A tyrosine, able both to pack with its ring and to hydrogen-bond with its hydroxyl, sat on a helix of the target, a ubiquitin-like domain-containing protein from Stentor coeruleus. The binder was a nanobody (VHH). All structures and binding outcomes described here were computed rather than measured.

Target sequence: MEIRIQPSEYFMSDPFTISVPYTETLENTFYTITLTLNNYQVKEMNLFYKGRKLGPMNAKLNTFGLSDGETVELRKASSSCCVLI

Starting nanobody: QVQLQESGGGLVQPGGSLRLSCAASGSDSIFDGMGWYRQPPGKQREWVATITSIFIAAYADSVKGRFAISRDNAKNTVYLQMNDLKPEDTAVYYCNAVLGGRQSWGQGTQVTVSS

Computed backbone of the complex, before any changes:
């Protein structure tokens, strides 16, 4: 399964494609992203699919309804929780 | 002391193919990631492809579908099969390996795509 990663501007990266088994974990997907980007840690990253944050980390990618060729957004994780007022 | 040695670069016509190899020496450890970067003439170095120790591959959009990365952990070697080469692929290609957050770099191999 090929998944296109669309990074936000924070990551200073063009979109890229990850080739993973659809049973692969979200955790290993983040690990692969860190080896691609090199300057960022998993704790700085969130993945979103159709506007929804993916999790938990031990979940398999196929549980999110992802299919081949779909785009997932890589967004900056806030160190401070979303304090929505 | 980790040393990376690239090979397989050269001059090729547009639409042609090349296979790059990069062997790591000075470590018996399996690297967390191995990959390729390139520096086109007059431009900054850019990421091309990465493959993890569990064989998950990632590609830049510009090379997806044309390039294939693979690795042989027993030989500590990463490969890049480059197909359907374009003049825009002309660059010095650098091997990269990551272990425990530390990066090692090769000296580069020239790939030139020209008619």
């Amino acid at each position: 399964m090929e998944i296109r990663i669309q990074p936000s501007e924070y990551f200073m990266s063009d979109p890229f494609t990850i080739s993973v088994p659809y049973t692969e974990t979200l955790e290993n997907t983040f690990y692969t992203i860190t080896l691609t980007l090199n300057n960022y840690q998993v704790k700085e990253m969130n993945l979103f699919y159709k506007g929804r944050k993916l999790g938990p980390m031990n979940a398999k990618l196929n549980t999110f309804g992802l299919s081949d060729g779909e785009t997932v957004e890589l967004r900056k994780a806030s160190s401070s929780c979303c304090v929505l007022i | 002391q980790v040393q990376l040695q690239e090979s397989g670069g050269g001059l090729v016509q547009p639409g042609g193919s090349l296979r790059l190899s990069c062997a790591a020496s000075g470590s018996d450890s399996i690297f967390d990631g191995m990959g390729w970067y390139r520096q086109p003439p007059g431009k900054q170095r850019e990421w091309v492809a990465t493959i993890t120790s569990i064989f998950i591959a990632a590609y830049a959009d510009s090379v997806k579908g044309r390039f294939a990365i693979s690795r042989d952990n027993a030989k500590n070697t990463v490969y890049l099969q480059m197909n359907d080469l374009k003049p825009e692929d002309t660059a010095v290609y650098y091997c990269n390996a990551v272990l425990g957050g530390r990066q090692s770099w090769g000296q580069g191999t020239q790939v030139t795509v020209s008619s």

Residues were numbered sequentially along each chain, not by an antibody scheme. Each mutant was made from, and compared with, the best design so far, called the working design.

## Mutant 1: Phe31 and Phe55

For Phe31Pro/Phe55Gly, the predicted verdict was destabilizing for binding. The replacements removed aromatic rings from the binding loops CDR1 and CDR2. Neither the start nor the mutant could be placed reliably on the target, so contacts offered no explanation.

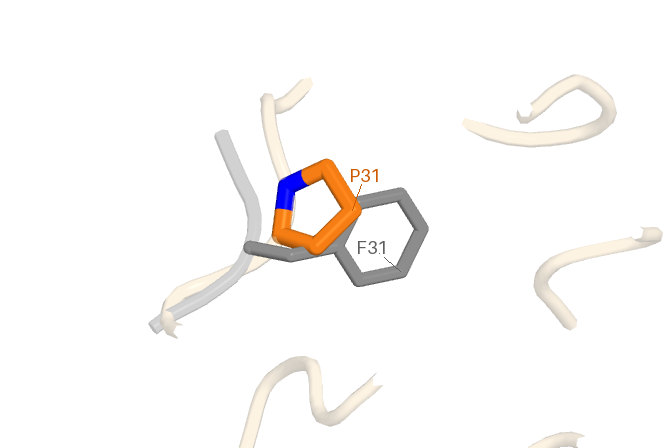
Phe31Pro, old side chain gray and new orange, with no target residue (blue in other close-ups) near enough to draw. Only one of the repeated predictions is pictured each time, with dashes for its possible hydrogen bonds; only those that persist from model to model count as bonds in the text.

## Mutant 2: Gly33 and Gln103

Against the target, Gly33Ile/Gln103Ser made for a worse predicted binder. CDR1 gained a branched hydrophobic side chain and a polar one in CDR3 was shortened, with the binding geometry still uncertain.

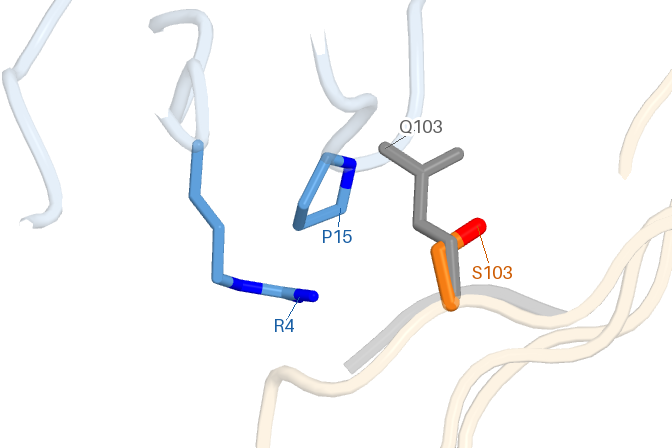
Gln103Ser, with target Arg4 and Pro15.

## Mutant 3: Asp32 and Gly33

With Asp32Ser/Gly33Asp on the binder, computed affinity decreased. The pair moved a negative charge one step along CDR1 and yielded no dependable model of the complex.

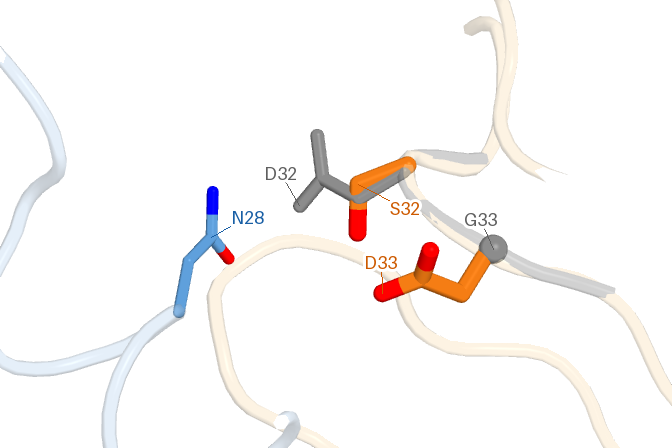
Asp32Ser/Gly33Asp, with target Asn28.

## Mutant 4: Ile54 and Ala57

Ile54Thr/Ala57Leu left predicted affinity diminished. One CDR2 position became more polar and another bulkier, but their target partners could not be assigned.

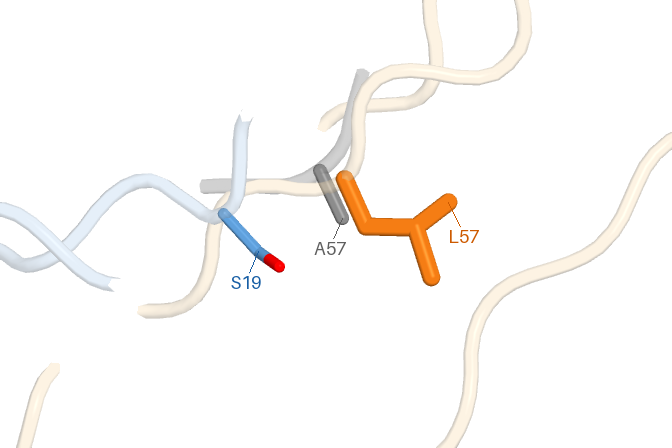
Ala57Leu, with target Ser19.

## Mutant 5: Gly33 and Ala57

Applied to this binder, Gly33Arg/Ala57Val was predicted to be detrimental. Its placement remained unsettled. Every mutant replacing binder Gly33 had fared worse, perhaps because CDR1 needed glycine's flexibility, although each carried a second replacement.

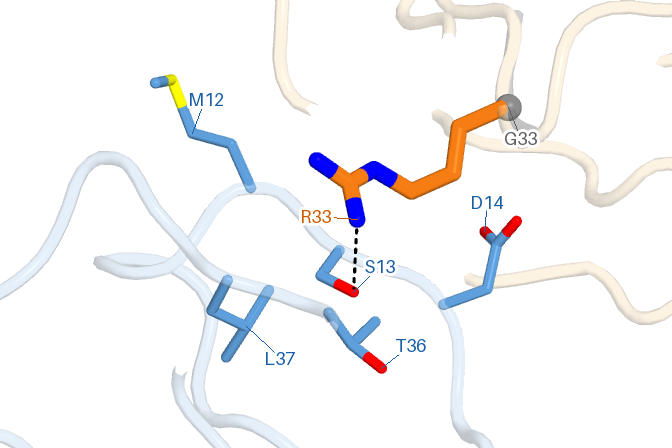
Gly33Arg, with target Met12, Ser13, Asp14, Thr36 and Leu37.

## Mutant 6: Ala58 and Tyr59

The computed verdict on Ala58Tyr/Tyr59Ala was destabilizing for binding. The swap shifted an aromatic ring one place along CDR2, without a trustworthy interface to interpret.

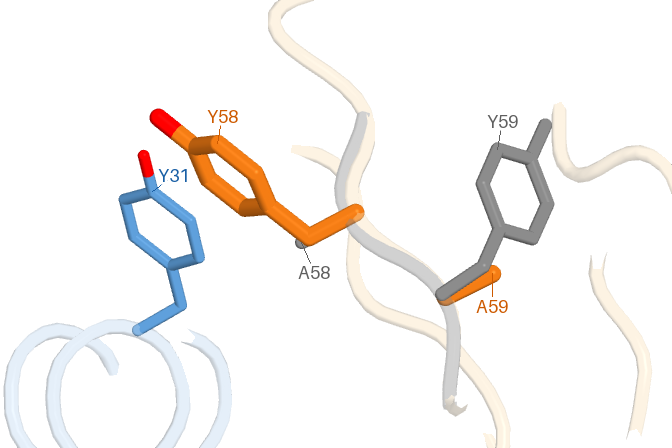
Ala58Tyr/Tyr59Ala, with target Tyr31.

## Mutant 7: Thr52 and Phe55

Thr52Ser/Phe55Gly made for a poorer binder in the prediction. Both replacements trimmed nonpolar surface from CDR2, and the nanobody's orientation stayed unresolved.

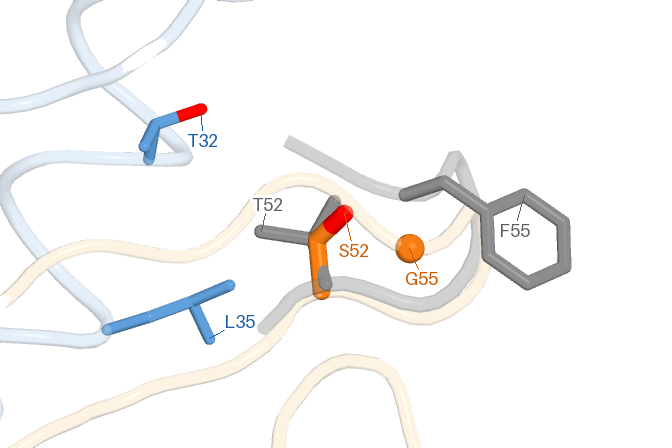
Thr52Ser/Phe55Gly, with target Thr32 and Leu35.

## Mutant 8: Asp32 and Tyr59

With Asp32Phe/Tyr59Thr, modelled affinity fell. CDR1 traded a charge for a ring, while CDR2 traded a ring for a small polar group. No reliable contacts emerged, and the starting nanobody remained the working design.

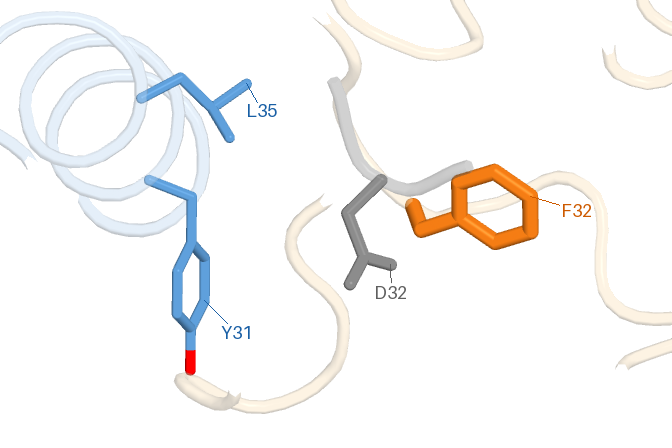
Asp32Phe, with target Tyr31 and Leu35.

## Mutant 9: Ala57 and Tyr59

Ala57Ser/Tyr59Met improved predicted affinity greatly and became the working design. The nanobody now had a credible position, with backbone-to-backbone hydrogen bonds from its Ser57 to target Ser19 and from its Met59 to target Thr17.

This pattern suggested that CDR2 lay along a target strand, as neighbouring strands do in a sheet. Because the bonds used main-chain atoms, the side chains probably helped indirectly, by suiting that conformation or allowing a closer approach. Neither replacement was tested alone.

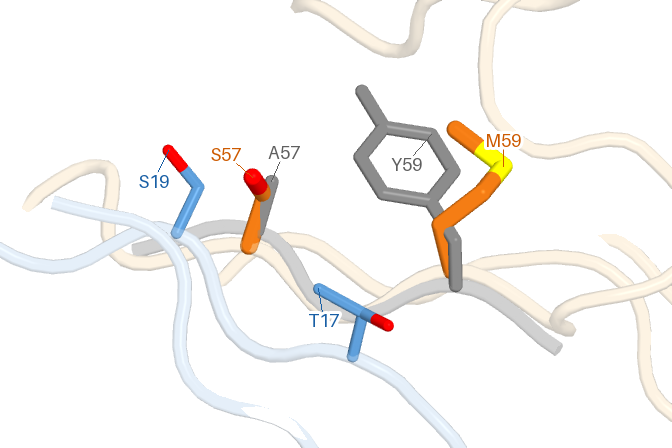
Ala57Ser/Tyr59Met, with target Thr17 and Ser19.

## Mutant 10: Thr50 and Thr52

Thr50Ala/Thr52Leu was predicted to be highly detrimental to binding and was dropped. In the working design, these CDR2 threonines rested against the target helix, Thr50 on Leu35 and Thr52 on Thr32. The mutant no longer docked convincingly. Alanine may have left a gap, or leucine may have crowded the helix.

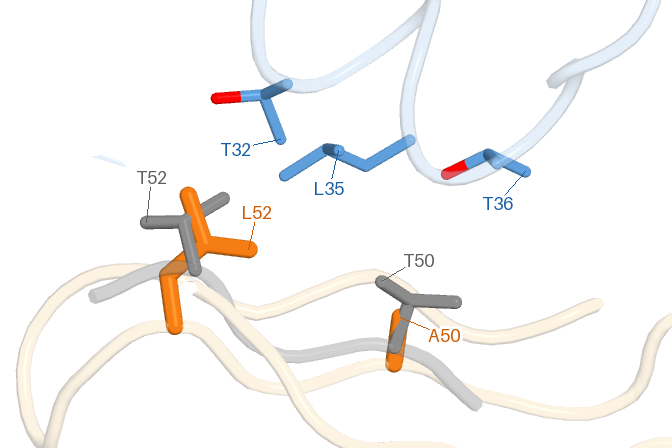
Thr50Ala/Thr52Leu, with target Thr32, Leu35 and Thr36.

## Mutant 11: Asp32 and Ser53

For Asp32Glu/Ser53Glu, the predicted verdict was stabilizing for binding, and both replacements were kept. Binder Asp32 had hydrogen-bonded to and packed against target Tyr31, whereas Glu32 only grazed Tyr31 and Leu35. In CDR2, where Ser53 had lacked a consistent partner, Glu53 took over both interactions with the tyrosine. Binder Thr52 also gained packing against it.

Glutamate plausibly suited position 53 because its methylenes could lie against the ring while its carboxylate accepted a hydrogen bond, though the gain belonged to the pair.

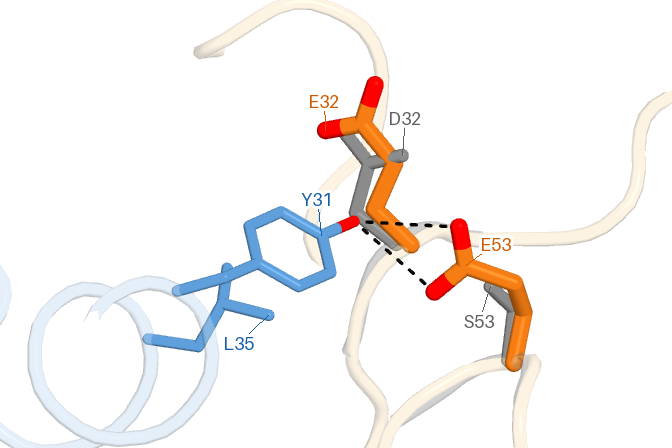
Asp32Glu/Ser53Glu, with target Tyr31 and Leu35.

## Mutant 12: Glu32 and Ile54

Glu32Pro/Ile54Leu made for a worse predicted binder and was set aside. Pro32 packed against target Leu35, which Glu32 had only brushed. Leu54 kept isoleucine's contact with target Asn28 and added Tyr31, but binder Thr52 lost its packing on that tyrosine. This loss, or proline's constraint on CDR1, may have outweighed the new contacts.

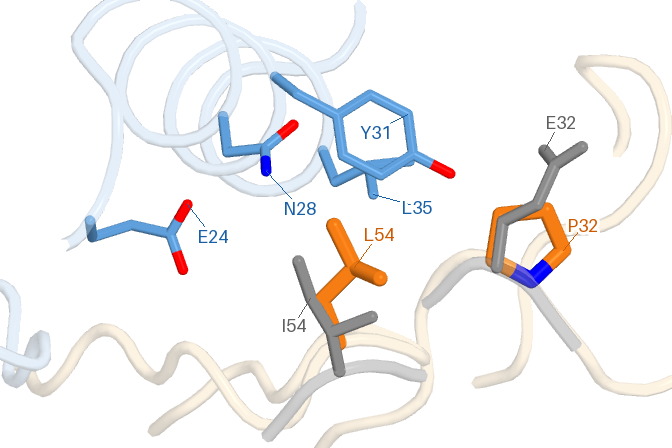
Glu32Pro/Ile54Leu, with target Glu24, Asn28, Tyr31 and Leu35.

## Mutant 13: Phe55 and Ile56

With Phe55Leu/Ile56Leu in CDR2, computed affinity increased, giving a new working design. Position 55 had no lasting target contact before or after. Leu56, like isoleucine, nestled among target Val20, Glu24, Asn28 and Thr32, where strand and helix met. Nearby, binder Ala58 gained packing against target Thr36. The loop may have seated better, but the unchanged contacts at the replaced positions did not explain the gain.

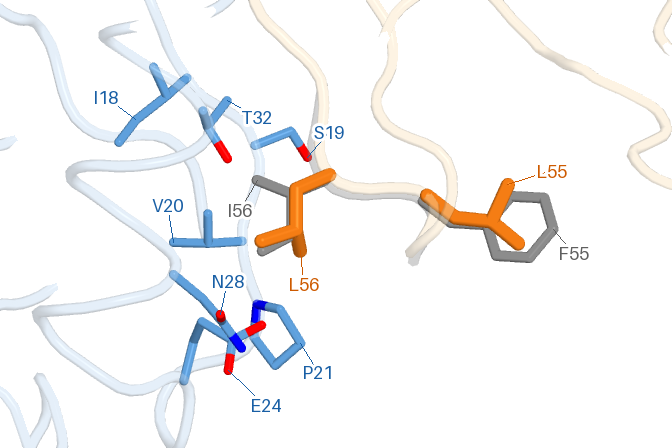
Phe55Leu/Ile56Leu, with target residues including Val20, Glu24, Asn28 and Thr32.

## Mutant 14: Leu56 and Val98

Leu56Phe/Val98Met left predicted affinity sharply diminished versus the working design. Phe56 still touched target Val20 and Glu24 and reached Pro21, but gave up the helix residues Asn28 and Thr32. Binder Ile54 also lost contact with Asn28. In CDR3, Met98 met target Leu35 as valine had. The ring may have been too large to sit between strand and helix, although a cost from methionine could not be excluded.

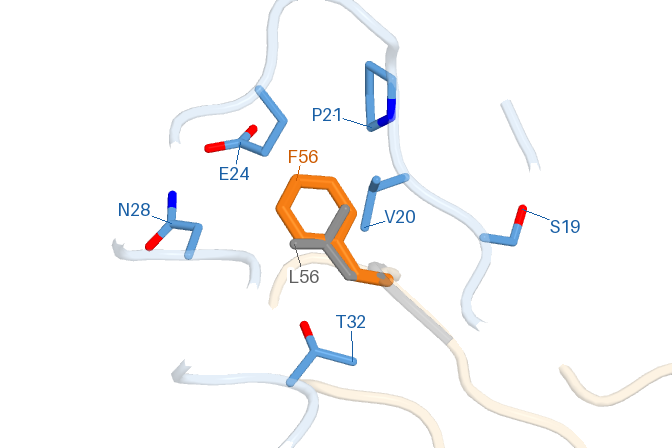
Leu56Phe, with target Ser19, Val20, Pro21, Glu24, Asn28 and Thr32.

## Mutant 15: Glu32 and Thr52

Applied to the working design, Glu32Asp/Thr52Ile was predicted to be strongly detrimental. By this stage binder Glu32 lay against target Leu35, and binder Thr52 against target Tyr31, Thr32 and Leu35. The mutant had no well-defined binding mode. Since aspartate at position 32 had been compatible with docking in mutant 9, suspicion fell on isoleucine, which was larger than threonine and lacked its hydroxyl.

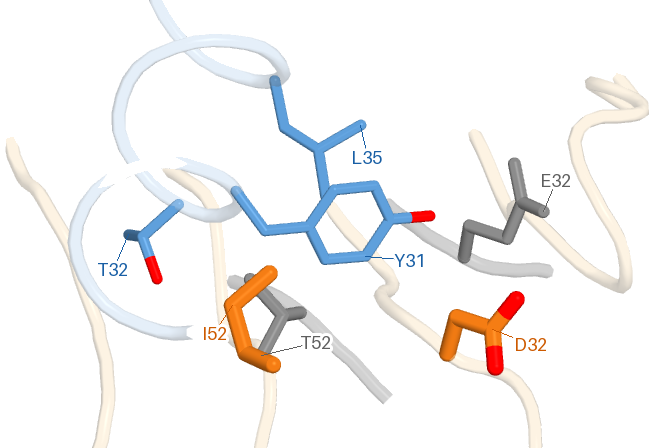
Glu32Asp/Thr52Ile, with target Tyr31, Thr32 and Leu35.

## Mutant 16: Glu32 and Ala58

The computed verdict on Glu32Tyr/Ala58Ser was severely destabilizing for binding. Binder Glu32 and Ala58 had leaned on target Leu35 and Thr36 respectively, and the mutant could not be positioned with confidence. Tyrosine might have been too bulky beside the helix, or serine might have buried a hydroxyl without a partner.

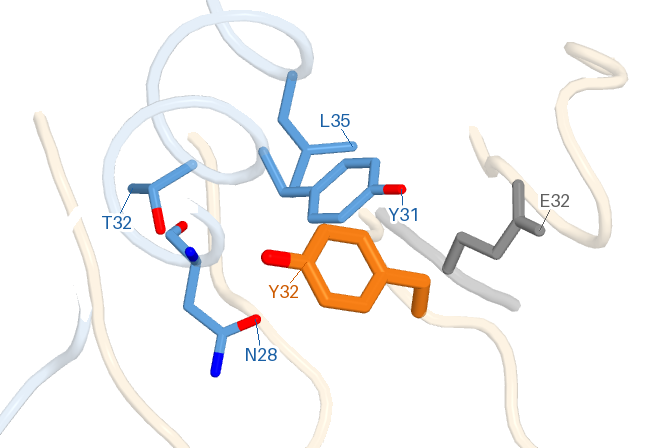
Glu32Tyr, with target Asn28, Tyr31, Thr32 and Leu35.

## Mutant 17: Leu56 and Ser57

Leu56Val/Ser57Asp made for a far worse predicted binder, with no reliable placement. The shorter valine may have failed to span the space between target Val20 and the helix. Alternatively, aspartate, which generally disfavors strands, may have disturbed the backbone bond to target Ser19.

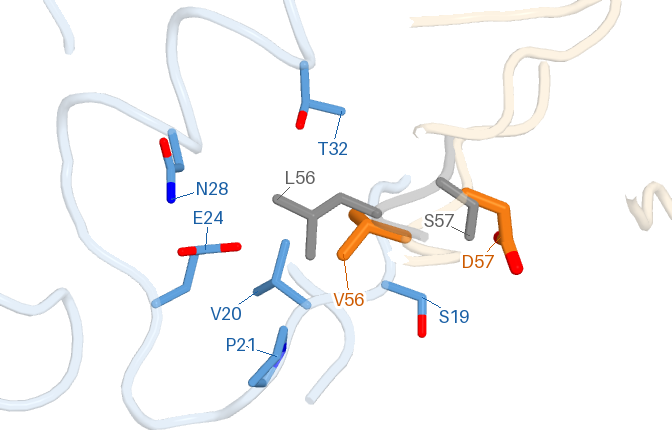
Leu56Val/Ser57Asp, with target Ser19, Val20, Pro21, Glu24, Asn28 and Thr32.

## Mutant 18: Ser57 and Ala58

With Ser57Asn/Ala58Val, modelled affinity dropped steeply and the complex became uncertain. Both replacements fell in the CDR2 stretch paired with the target strand. Asparagine could have unsettled the bond to target Ser19, or valine could have needed more room against target Thr36 than alanine did.

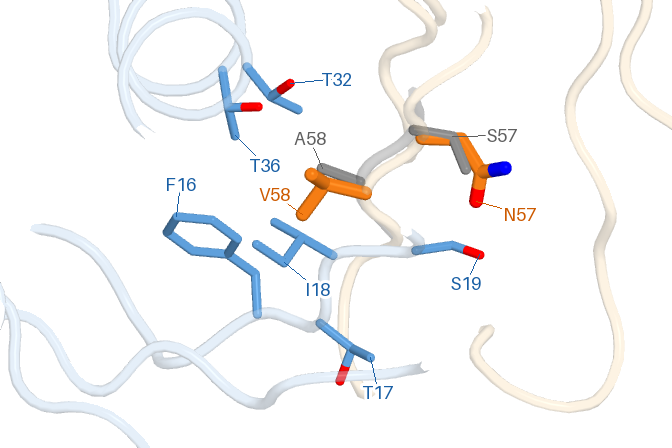
Ser57Asn/Ala58Val laid onto the working design's pose, with target Phe16, Thr17, Ile18, Ser19, Thr32 and Thr36.

## What the predictions favored

The best design was mutant 13, predicted to bind far better than the start. It carried Asp32Glu/Ser53Glu/Phe55Leu/Ile56Leu/Ala57Ser/Tyr59Met.

Final nanobody: QVQLQESGGGLVQPGGSLRLSCAASGSDSIFEGMGWYRQPPGKQREWVATITEILLSAMADSVKGRFAISRDNAKNTVYLQMNDLKPEDTAVYYCNAVLGGRQSWGQGTQVTVSS

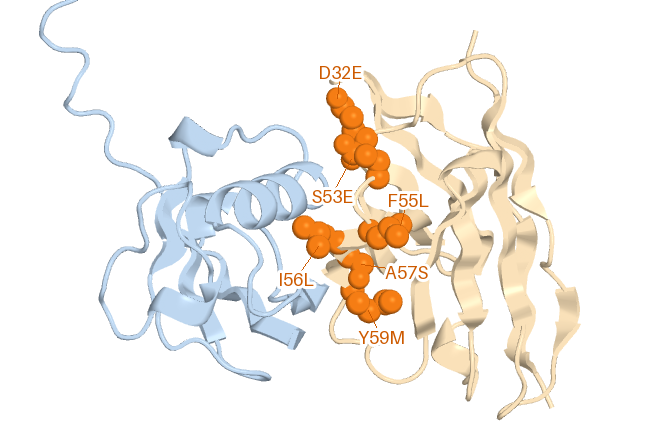
The final complex, target pale blue and binder pale orange, with side chains that differ from the start as orange spheres.

The predictions favored a CDR2 that engaged strand and helix together. Binder Ser57 and Met59 paired through their backbones with target Ser19 and Thr17, with a small Ala58 between them. Position 56 suited a medium aliphatic side chain, leucine in the best design. Along the helix, the preferred set was compact threonines at 50 and 52, Glu53 on target Tyr31, Ile54 on target Asn28, and Glu32 and Val98 on target Leu35.

Unchanged residues completed the modelled interface. Framework Trp47 packed against target Phe16 and Thr36, binder Tyr37 and Gln103 hydrogen-bonded to target Asn38, and binder Asp61 and Lys64 formed salt bridges with target Arg4 and Glu2 respectively.

The predictions disfavored mutants with larger hydrophobic residues at binder position 52, phenylalanine or valine at 56, aspartate or asparagine at 57, and serine or valine at 58. Because replacements always came in pairs, these were cautions rather than rules for single residues.